A histidine near the start of a helix stands out at this site on a bacterial HMA domain-containing protein. The starting binder, an antibody Fv, meets it with three light-chain side chains, while the heavy chain lies across the neighboring helical surface.

Target sequence: MSQTTTFGVDGMTCGHCVHAVTTELSALPGVTDVAVDLVVGGSSTVRVTSDAPLADDTVSEAVVEAGYAVTPRRSLL

Starting binder: VH: QVQLKESGPGLVAPSQSLSITCTVSGFSLTGYSFHWVRQPPGKGLEWLGMMYSARIDSYNSALKSRLSISKDNSKSQVFLKMNSLQTDDTAMYYCASHDKRGPGRLDYWGQGTSVTVSS VL: DIVMTQSPSSLAMSVGQKVTMNCKSSQSIYDEYSGNDFLAWYQQKPGQSPKLLIYFASNRASGVPDRFIGSGSGTDFTLTISSVEAEDLADYFCQQDDNFIYTFGGGTKVEIK

Predicted starting complex, target first:
Amino acid sequence: MSQTTTFGVDGMTCGHCVHAVTTELSALPGVTDVAVDLVVGGSSTVRVTSDAPLADDTVSEAVVEAGYAVTPRRSLL
Amino acid sequence: QVQLKESGPGLVAPSQSLSITCTVSGFSLTGYSFHWVRQPPGKGLEWLGMMYSARIDSYNSALKSRLSISKDNSKSQVFLKMNSLQTDDTAMYYCASHDKRGPGRLDYWGQGTSVTVSS
Amino acid sequence: DIVMTQSPSSLAMSVGQKVTMNCKSSQSIYDEYSGNDFLAWYQQKPGQSPKLLIYFASNRASGVPDRFIGSGSGTDFTLTISSVEAEDLADYFCQQDDNFIYTFGGGTKVEIK
Repeated sequence: MSQTTTFGVDGMTCGHCVHAVTTELSALPGVTDVAVDLVVGGSSTVRVTSDAPLADDTVSEAVVEAGYAVTPRRSLL
Repeated sequence: QVQLKESGPGLVAPSQSLSITCTVSGFSLTGYSFHWVRQPPGKGLEWLGMMYSARIDSYNSALKSRLSISKDNSKSQVFLKMNSLQTDDTAMYYCASHDKRGPGRLDYWGQGTSVTVSS
Repeated sequence: DIVMTQSPSSLAMSVGQKVTMNCKSSQSIYDEYSGNDFLAWYQQKPGQSPKLLIYFASNRASGVPDRFIGSGSGTDFTLTISSVEAEDLADYFCQQDDNFIYTFGGGTKVEIK
């Protein structure tokens, strides 16, 4: 069953960022597509299509390997 | 303090392979990109290649068939291997790096290690 | 790979004079996503490793004196030393980054008369 996971990534500023994030996420088991909507100076939107649910830690580690960070979910309420 | 230190063989015979190690201290390899640059005596700088991550690397197109770059995160080491050396490969070899979020420049440089290719 | 051409290959100046050197890329090195030109300048004093002076064409690296001024965009870039000092005796290199492929210019040697 294919599913799409959407999250934000902080610190992306250029074409290198898009390439690096796409490469590291595409290497995760079961991932079939990665799309990045780059927003310089804000949180960029990343969409990952996969065969099974992706663990938050697995996604976060791939983004860190690319040199960036997943935008924290709001937790201050 | 961030430090890069190259170590290599010094003298290599023609047609043999070169192996150089860059030992990194003061930061984790994961957040940084690592580059190799050489400089023949009295000449300019020549970029050889880089390793951004295990999956992302690039090489000088003229030298690509003779080069490989690898790393060992647990040892904080980055490696250059170059095959089929000739006398014009004689140079100072530098390890250099930048933060992955600061692309397009080389913030940190090692002292370099001298390699002479001579029979 | 993008070719970086530096001029002049060498120059000699008196202390206090303005030094200007140029770097031209064979094609644009502008990154439209970030709005930056991926152009860096390095100083290499005799017997030393290169040292980063300027990144993104105009930003001084930490600890670099204000007399070092980077300018230009697209394909044409300039490094200026507004009032040269004796310690500025060095080779100067420009460098570009195009999608993880770097190239250096041939260098400009600055001598102090």

Every structure and binding outcome here is computed, not measured. Residues are numbered sequentially along each chain, not by an antibody scheme, and the target histidine is H16. Each variant is made from and compared with the parent, the best design so far.

## Light-chain 34, 99 and 102

The light chain changes S to G at position 34, N to L at position 99 and Y to F at position 102. S34 makes a backbone hydrogen bond with target T13, N99 grazes target H16, and Y102 has no lasting contact.

The variant ranks higher and becomes the parent. L99 rests against target H16 and H19 and hydrogen-bonds to H16 through its backbone. G34 only brushes the target, and F102 stays uninvolved. The leucine is a plausible contributor, though its effect is not isolated.

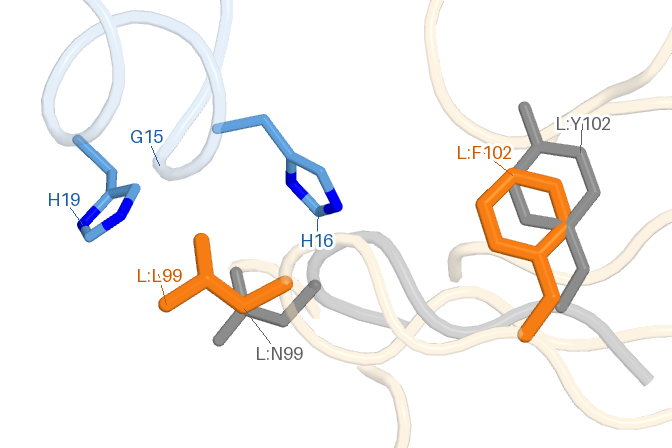
Light-chain N to L at position 99 and Y to F at position 102, with old side chains gray, new ones orange, and target G15, H16 and H19 blue. Here and below, any dashes link polar atoms that lie close in one sampled model; the text counts only contacts that most of the models share.

## Heavy-chain 55, light-chain 38 and 100

Heavy-chain R to K at position 55 alters a residue that salt-bridges target E24 and touches A27. Light-chain F to V at position 38 and F to L at position 100 remove rings that both contact target H16, plus C14 and H19 respectively.

Computed binding goes down sharply, and no reliable pose emerges. Stripping two rings from around H16 may be responsible.

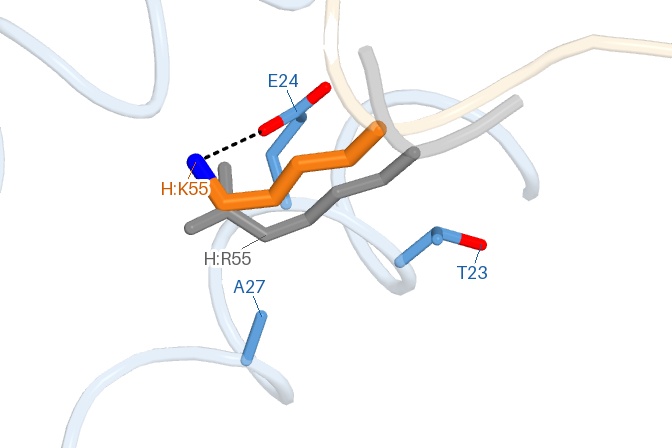
Heavy-chain R to K at position 55, with target T23, E24 and A27.

## Light-chain 33

Y to F at position 33 removes the hydroxyl from a light-chain ring lying against target C14, G15, V18 and L38.

The replacement is predicted to be neutral, and the parent stays. Phenylalanine keeps the same contacts, suggesting that the hydroxyl adds little.

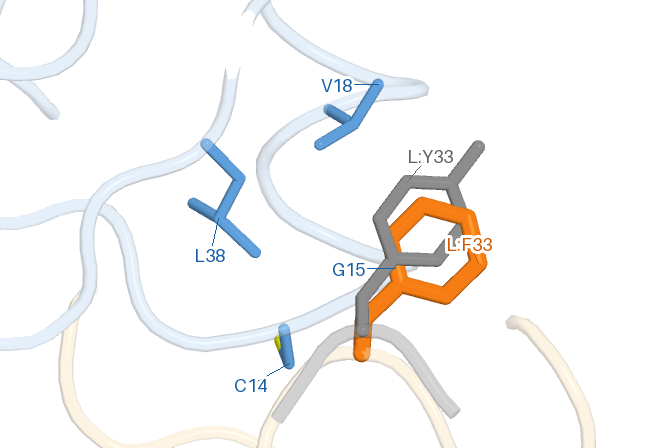
Light-chain Y to F at position 33, with target C14, G15, V18 and L38.

## Heavy-chain 53 and 55, light-chain 31

Heavy-chain S to A at position 53 and R to H at position 55 change two polar partners of target E24. Light-chain D to G at position 31 removes a side chain that touches target C14 and hydrogen-bonds to the G15 backbone.

The calculation strongly disfavors this set. H55 hydrogen-bonds to E24, but A53 merely touches it, G31 loses contact, and heavy-chain K100 lets go of target E65, G67 and Y68. New backbone bonds from heavy-chain A54 apparently cannot compensate.

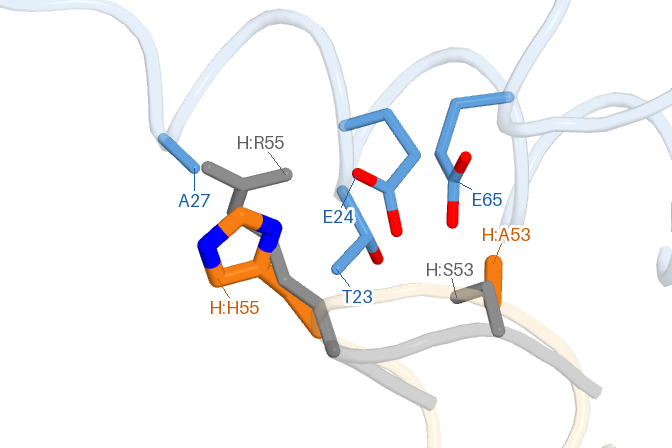
Heavy-chain S to A at position 53 and R to H at position 55, with target E24, A27 and E65.

## Heavy-chain 101, light-chain 38

Heavy-chain R to K at position 101 accompanies light-chain F to R at position 38. The old arginine leans on target Y68, the old phenylalanine on C14 and H16.

This variant ranks far lower and cannot be placed with confidence. A flexible, charged arginine may be a poor substitute for a ring beside H16, but the lysine could also contribute.

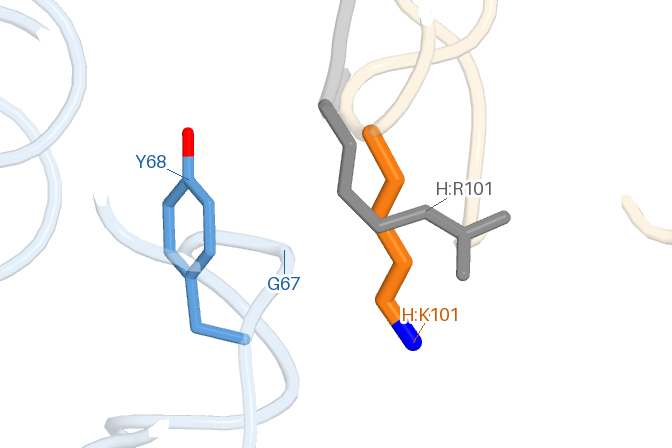
Heavy-chain R to K at position 101, with target G67 and Y68.

## Heavy-chain 55, light-chain 38 and 99

Heavy-chain R to A at position 55 removes the salt bridge to target E24. Light-chain F to L at position 38 and L to I at position 99 reshape two neighbors of target H16.

Together they are expected to reduce affinity. I99 keeps the backbone bond and heavy-chain P103 reaches H16, but A55 hardly meets the target and L38 loses target C14. Thinner packing at those two positions is a possible cause.

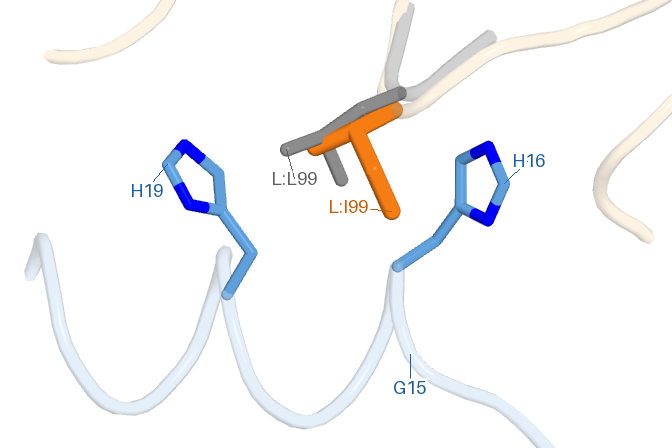
Light-chain L to I at position 99, with target G15, H16 and H19.

## Heavy-chain 55

The sole replacement is heavy-chain R to I at position 55, where arginine pairs with target E24 and touches A27.

Computed binding goes up, and I55 is carried forward. It sits against target T23 and E24, and neighboring heavy-chain I56 gains contact with E24. A compact, branched side chain seems to suit this helix better than arginine, whose salt bridge probably competes with water.

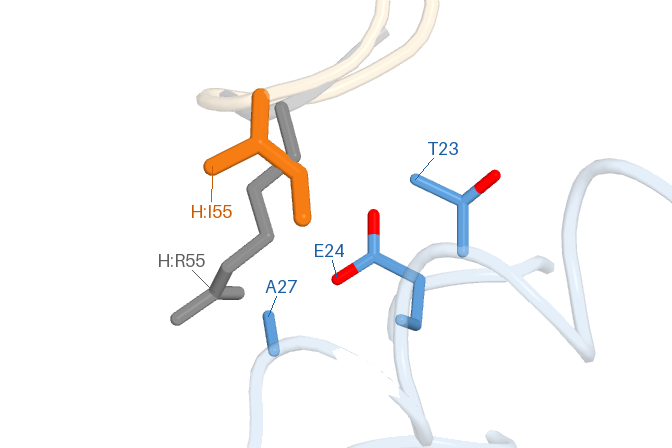
Heavy-chain R to I at position 55, with target T23, E24 and A27.

## Light-chain 33, 34 and 100

The light chain takes Y to L at position 33, G to A at position 34 and F to P at position 100. Y33 covers the patch around target C14, G34 skims its edge, and F100 contacts target H16 and H19.

The combination is predicted to be highly deleterious. No dependable pose is available to explain it, though two rings are gone and proline may distort its loop.

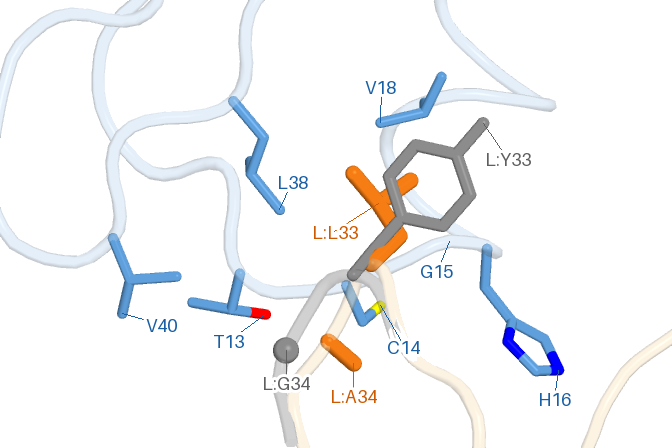
Light-chain Y to L at position 33 and G to A at position 34, overlaid on the parent's pose, with target T13, C14, G15, V18 and L38.

## Light-chain 34, 38 and 99

Here the light-chain replacements are G to N at position 34, F to Y at position 38 and L to K at position 99. G34 lightly touches the loop around target T13, while F38 and L99 flank H16.

The result ranks far below the parent, with an uncertain binding geometry. All three new side chains carry polar groups, which may be costly to bury.

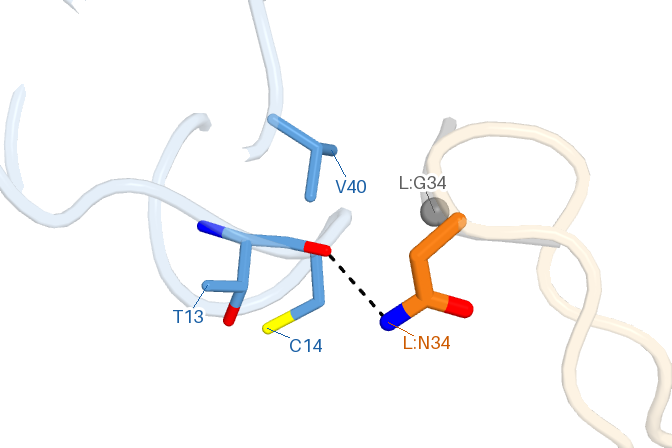
Light-chain G to N at position 34, with target T13, C14 and V40.

## Light-chain 38 and 97

Light-chain F to Y at position 38 now comes with D to Q at position 97. F38 lies against target C14 and H16, and D97 hydrogen-bonds to H16.

The pair is expected to reduce affinity greatly. Both new residues make only glancing contact, and H16 loses its hydrogen bonds to light-chain positions 97 and 99. The pocket around the histidine may lack room for one or both larger side chains.

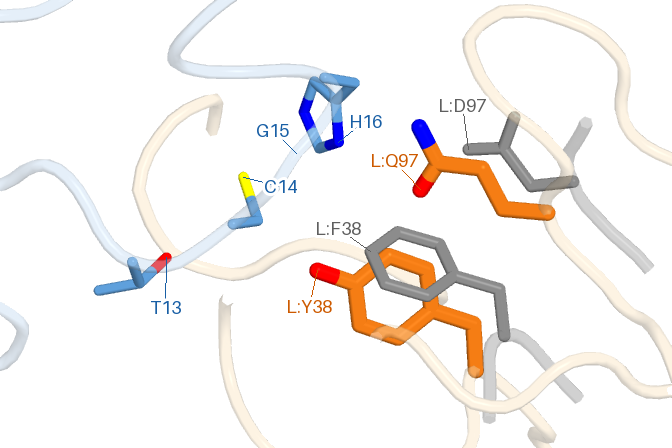
Light-chain F to Y at position 38 and D to Q at position 97, with target C14 and H16.

## Heavy-chain 55, light-chain 33

Heavy-chain I to Y at position 55 joins light-chain Y to D at position 33. I55 contacts target T23 and E24, while Y33 spans C14, G15, V18 and L38.

Computed binding drops steeply. Y55 shifts to target A27, D33 retains only G15, and heavy-chain K100 loses its bond to target E65. A small, charged aspartate is probably a poor cover for the largely nonpolar patch under Y33.

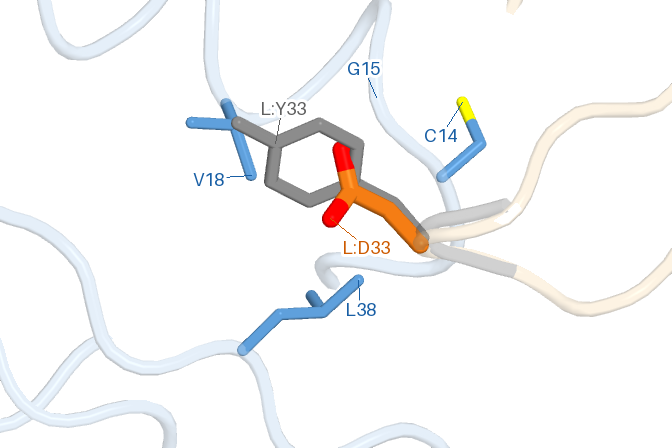
Light-chain Y to D at position 33, with target C14, G15, V18 and L38.

## Heavy-chain 55, 56 and 101

The heavy chain changes I to F at position 55, I to R at position 56 and R to K at position 101. Together the isoleucines cover target A20, T23 and E24. R101 touches target Y68 and, in this parent, hydrogen-bonds to the G67 backbone.

This variant is heavily disfavored by the calculation. F55 moves toward target A27, R56 hydrogen-bonds to T23, and K101 scarcely reaches G67 or Y68. Both the altered helix packing and the weakened loop contact could matter.

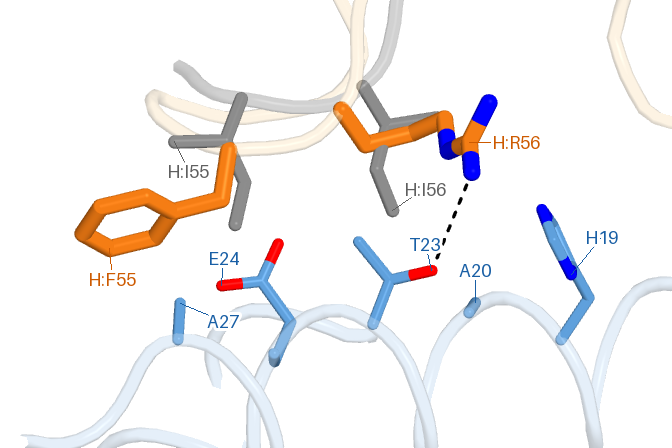
Heavy-chain I to F at position 55 and I to R at position 56, with target H19, A20, T23, E24 and A27.

## Heavy-chain 55, light-chain 100

Heavy-chain I to K at position 55 is paired with light-chain F to L at position 100. The isoleucine rests on target T23 and E24, the phenylalanine on H16 and H19.

The variant ranks much lower. K55 restores a salt bridge to E24, but L100 misses H19, and heavy-chain R101 leaves target G67 and Y68. The charge pair appears insufficient to offset these losses.

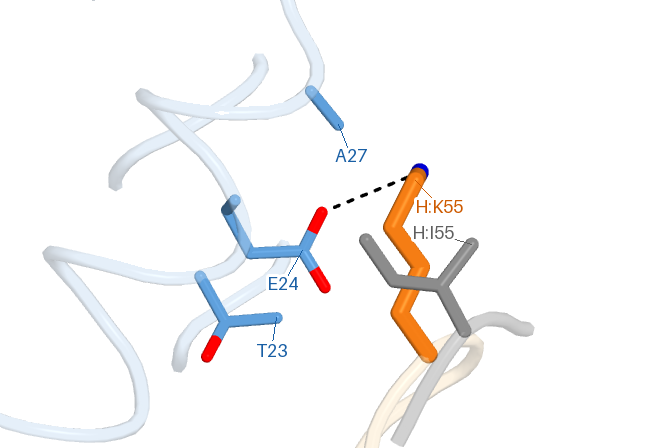
Heavy-chain I to K at position 55, with target T23, E24 and A27.

## Heavy-chain 52

Heavy-chain Y to F at position 52 trims a side chain that touches target A20 and A66 and hydrogen-bonds to the A66 backbone.

Computed binding is essentially unchanged, so the parent is kept. The ring still meets both alanines, while heavy-chain K100 trades a backbone bond to target Y68 for a salt bridge with E65. The tyrosine's hydrogen bond looks dispensable.

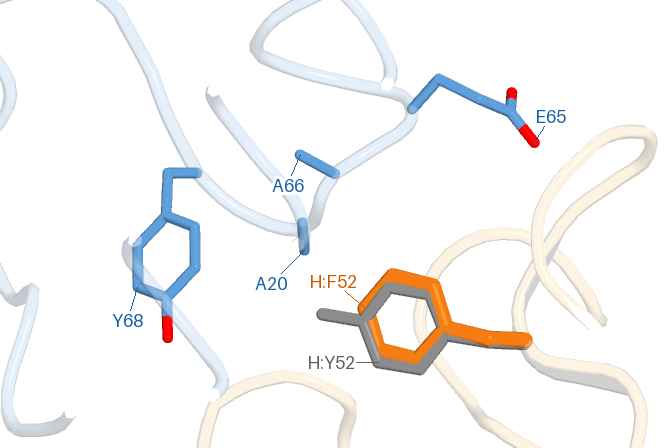
Heavy-chain Y to F at position 52, with target A20, E65, A66 and Y68.

## Light-chain 34 and 97

The light chain receives G to D at position 34 and D to S at position 97. G34 grazes target T13, C14, L38 and V40, and D97 hydrogen-bonds to H16.

These replacements are predicted to be strongly deleterious. S97 has no stable contact. D34 meets target C14, but light-chain D31 and F38 lose it. Serine may be too short to reach H16, and aspartate may crowd its own loop.

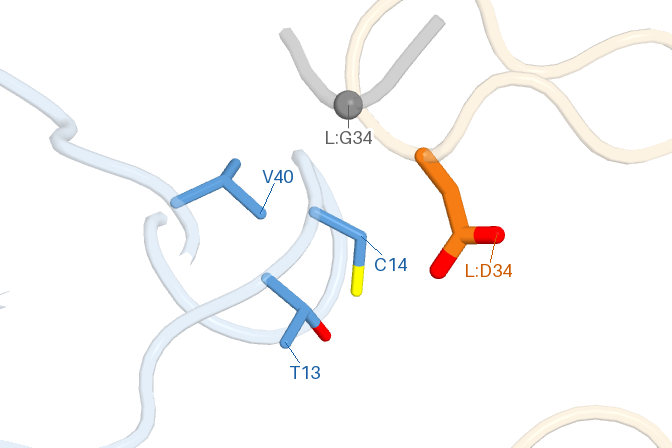
Light-chain G to D at position 34, with target T13, C14 and V40.

## Heavy-chain 52 and 99

Heavy-chain Y to L at position 52 comes with D to E at position 99. Y52 sits on target A20 and A66, whereas D99 has no persistent target contact.

The calculation favors this variant, making it the parent. L52 touches only A66, E99 still makes no lasting contact, and light-chain L99 loses target H19. The contacts do not explain the gain, and neither replacement can be credited alone.

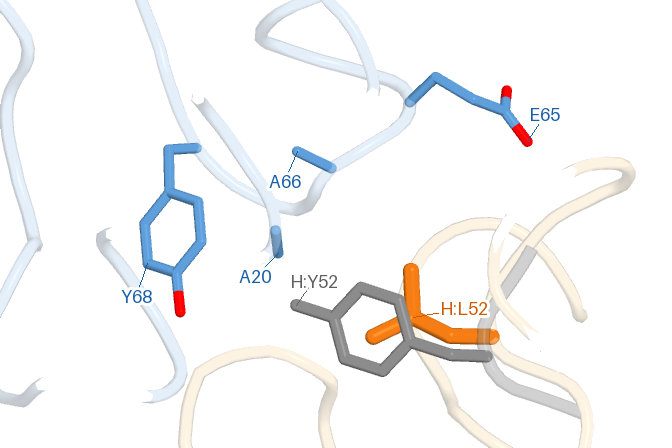
Heavy-chain Y to L at position 52, with target A20, E65, A66 and Y68.

## Heavy-chain 101

Heavy-chain R to L at position 101 changes the residue that leans on target Y68 and hydrogen-bonds to the G67 backbone.

It is expected to reduce affinity and is not kept. Leucine still contacts Y68, but its side chain cannot donate a hydrogen bond, which suggests that the link to G67 matters.

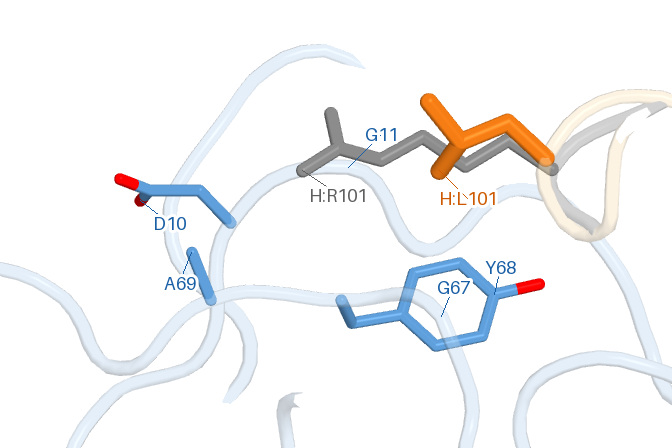
Heavy-chain R to L at position 101, with target G67, Y68 and A69.

## What the predictions favor

The best design comes from the variant at heavy-chain 52 and 99 and ranks far higher than the start. It carries heavy-chain L52, I55 and E99 with light-chain G34, L99 and F102.

Final binder: VH: QVQLKESGPGLVAPSQSLSITCTVSGFSLTGYSFHWVRQPPGKGLEWLGMMLSAIIDSYNSALKSRLSISKDNSKSQVFLKMNSLQTDDTAMYYCASHEKRGPGRLDYWGQGTSVTVSS VL: DIVMTQSPSSLAMSVGQKVTMNCKSSQSIYDEYGGNDFLAWYQQKPGQSPKLLIYFASNRASGVPDRFIGSGSGTDFTLTISSVEAEDLADYFCQQDDLFIFTFGGGTKVEIK

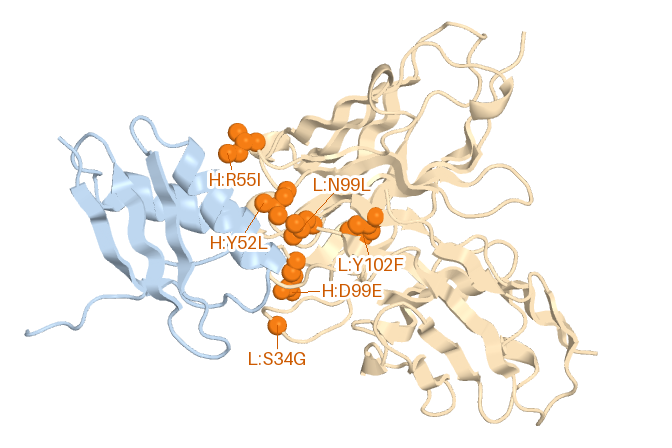
The final complex, with the target pale blue, the binder pale orange, and side chains that differ from the start as orange spheres.

The predictions favor a close-fitting pocket around target H16: light-chain rings F38 and F100, a hydrogen-bonding aspartate at 97, and leucine at 99. Nearby, light-chain 33 covers target C14, G15, V18 and L38 about equally well as tyrosine or phenylalanine, alongside D31 and a small G34. Most of these preferences are inferred from combined replacements.

On the heavy chain, they favor isoleucines at 55 and 56 against target T23 and E24, with S53 supplying a hydrogen bond. K100 and R101 bond to the target backbone at E65 and G67. Position 52 accepts a nonpolar side chain against target A66. Single replacements directly support I55 over arginine and R101 over leucine.

The calculations argue against replacing the rings or aspartate around H16, putting a charge at light-chain 33, or giving up the bond to G67. They also give no reason to sacrifice close packing at heavy-chain 55 for a salt bridge to target E24.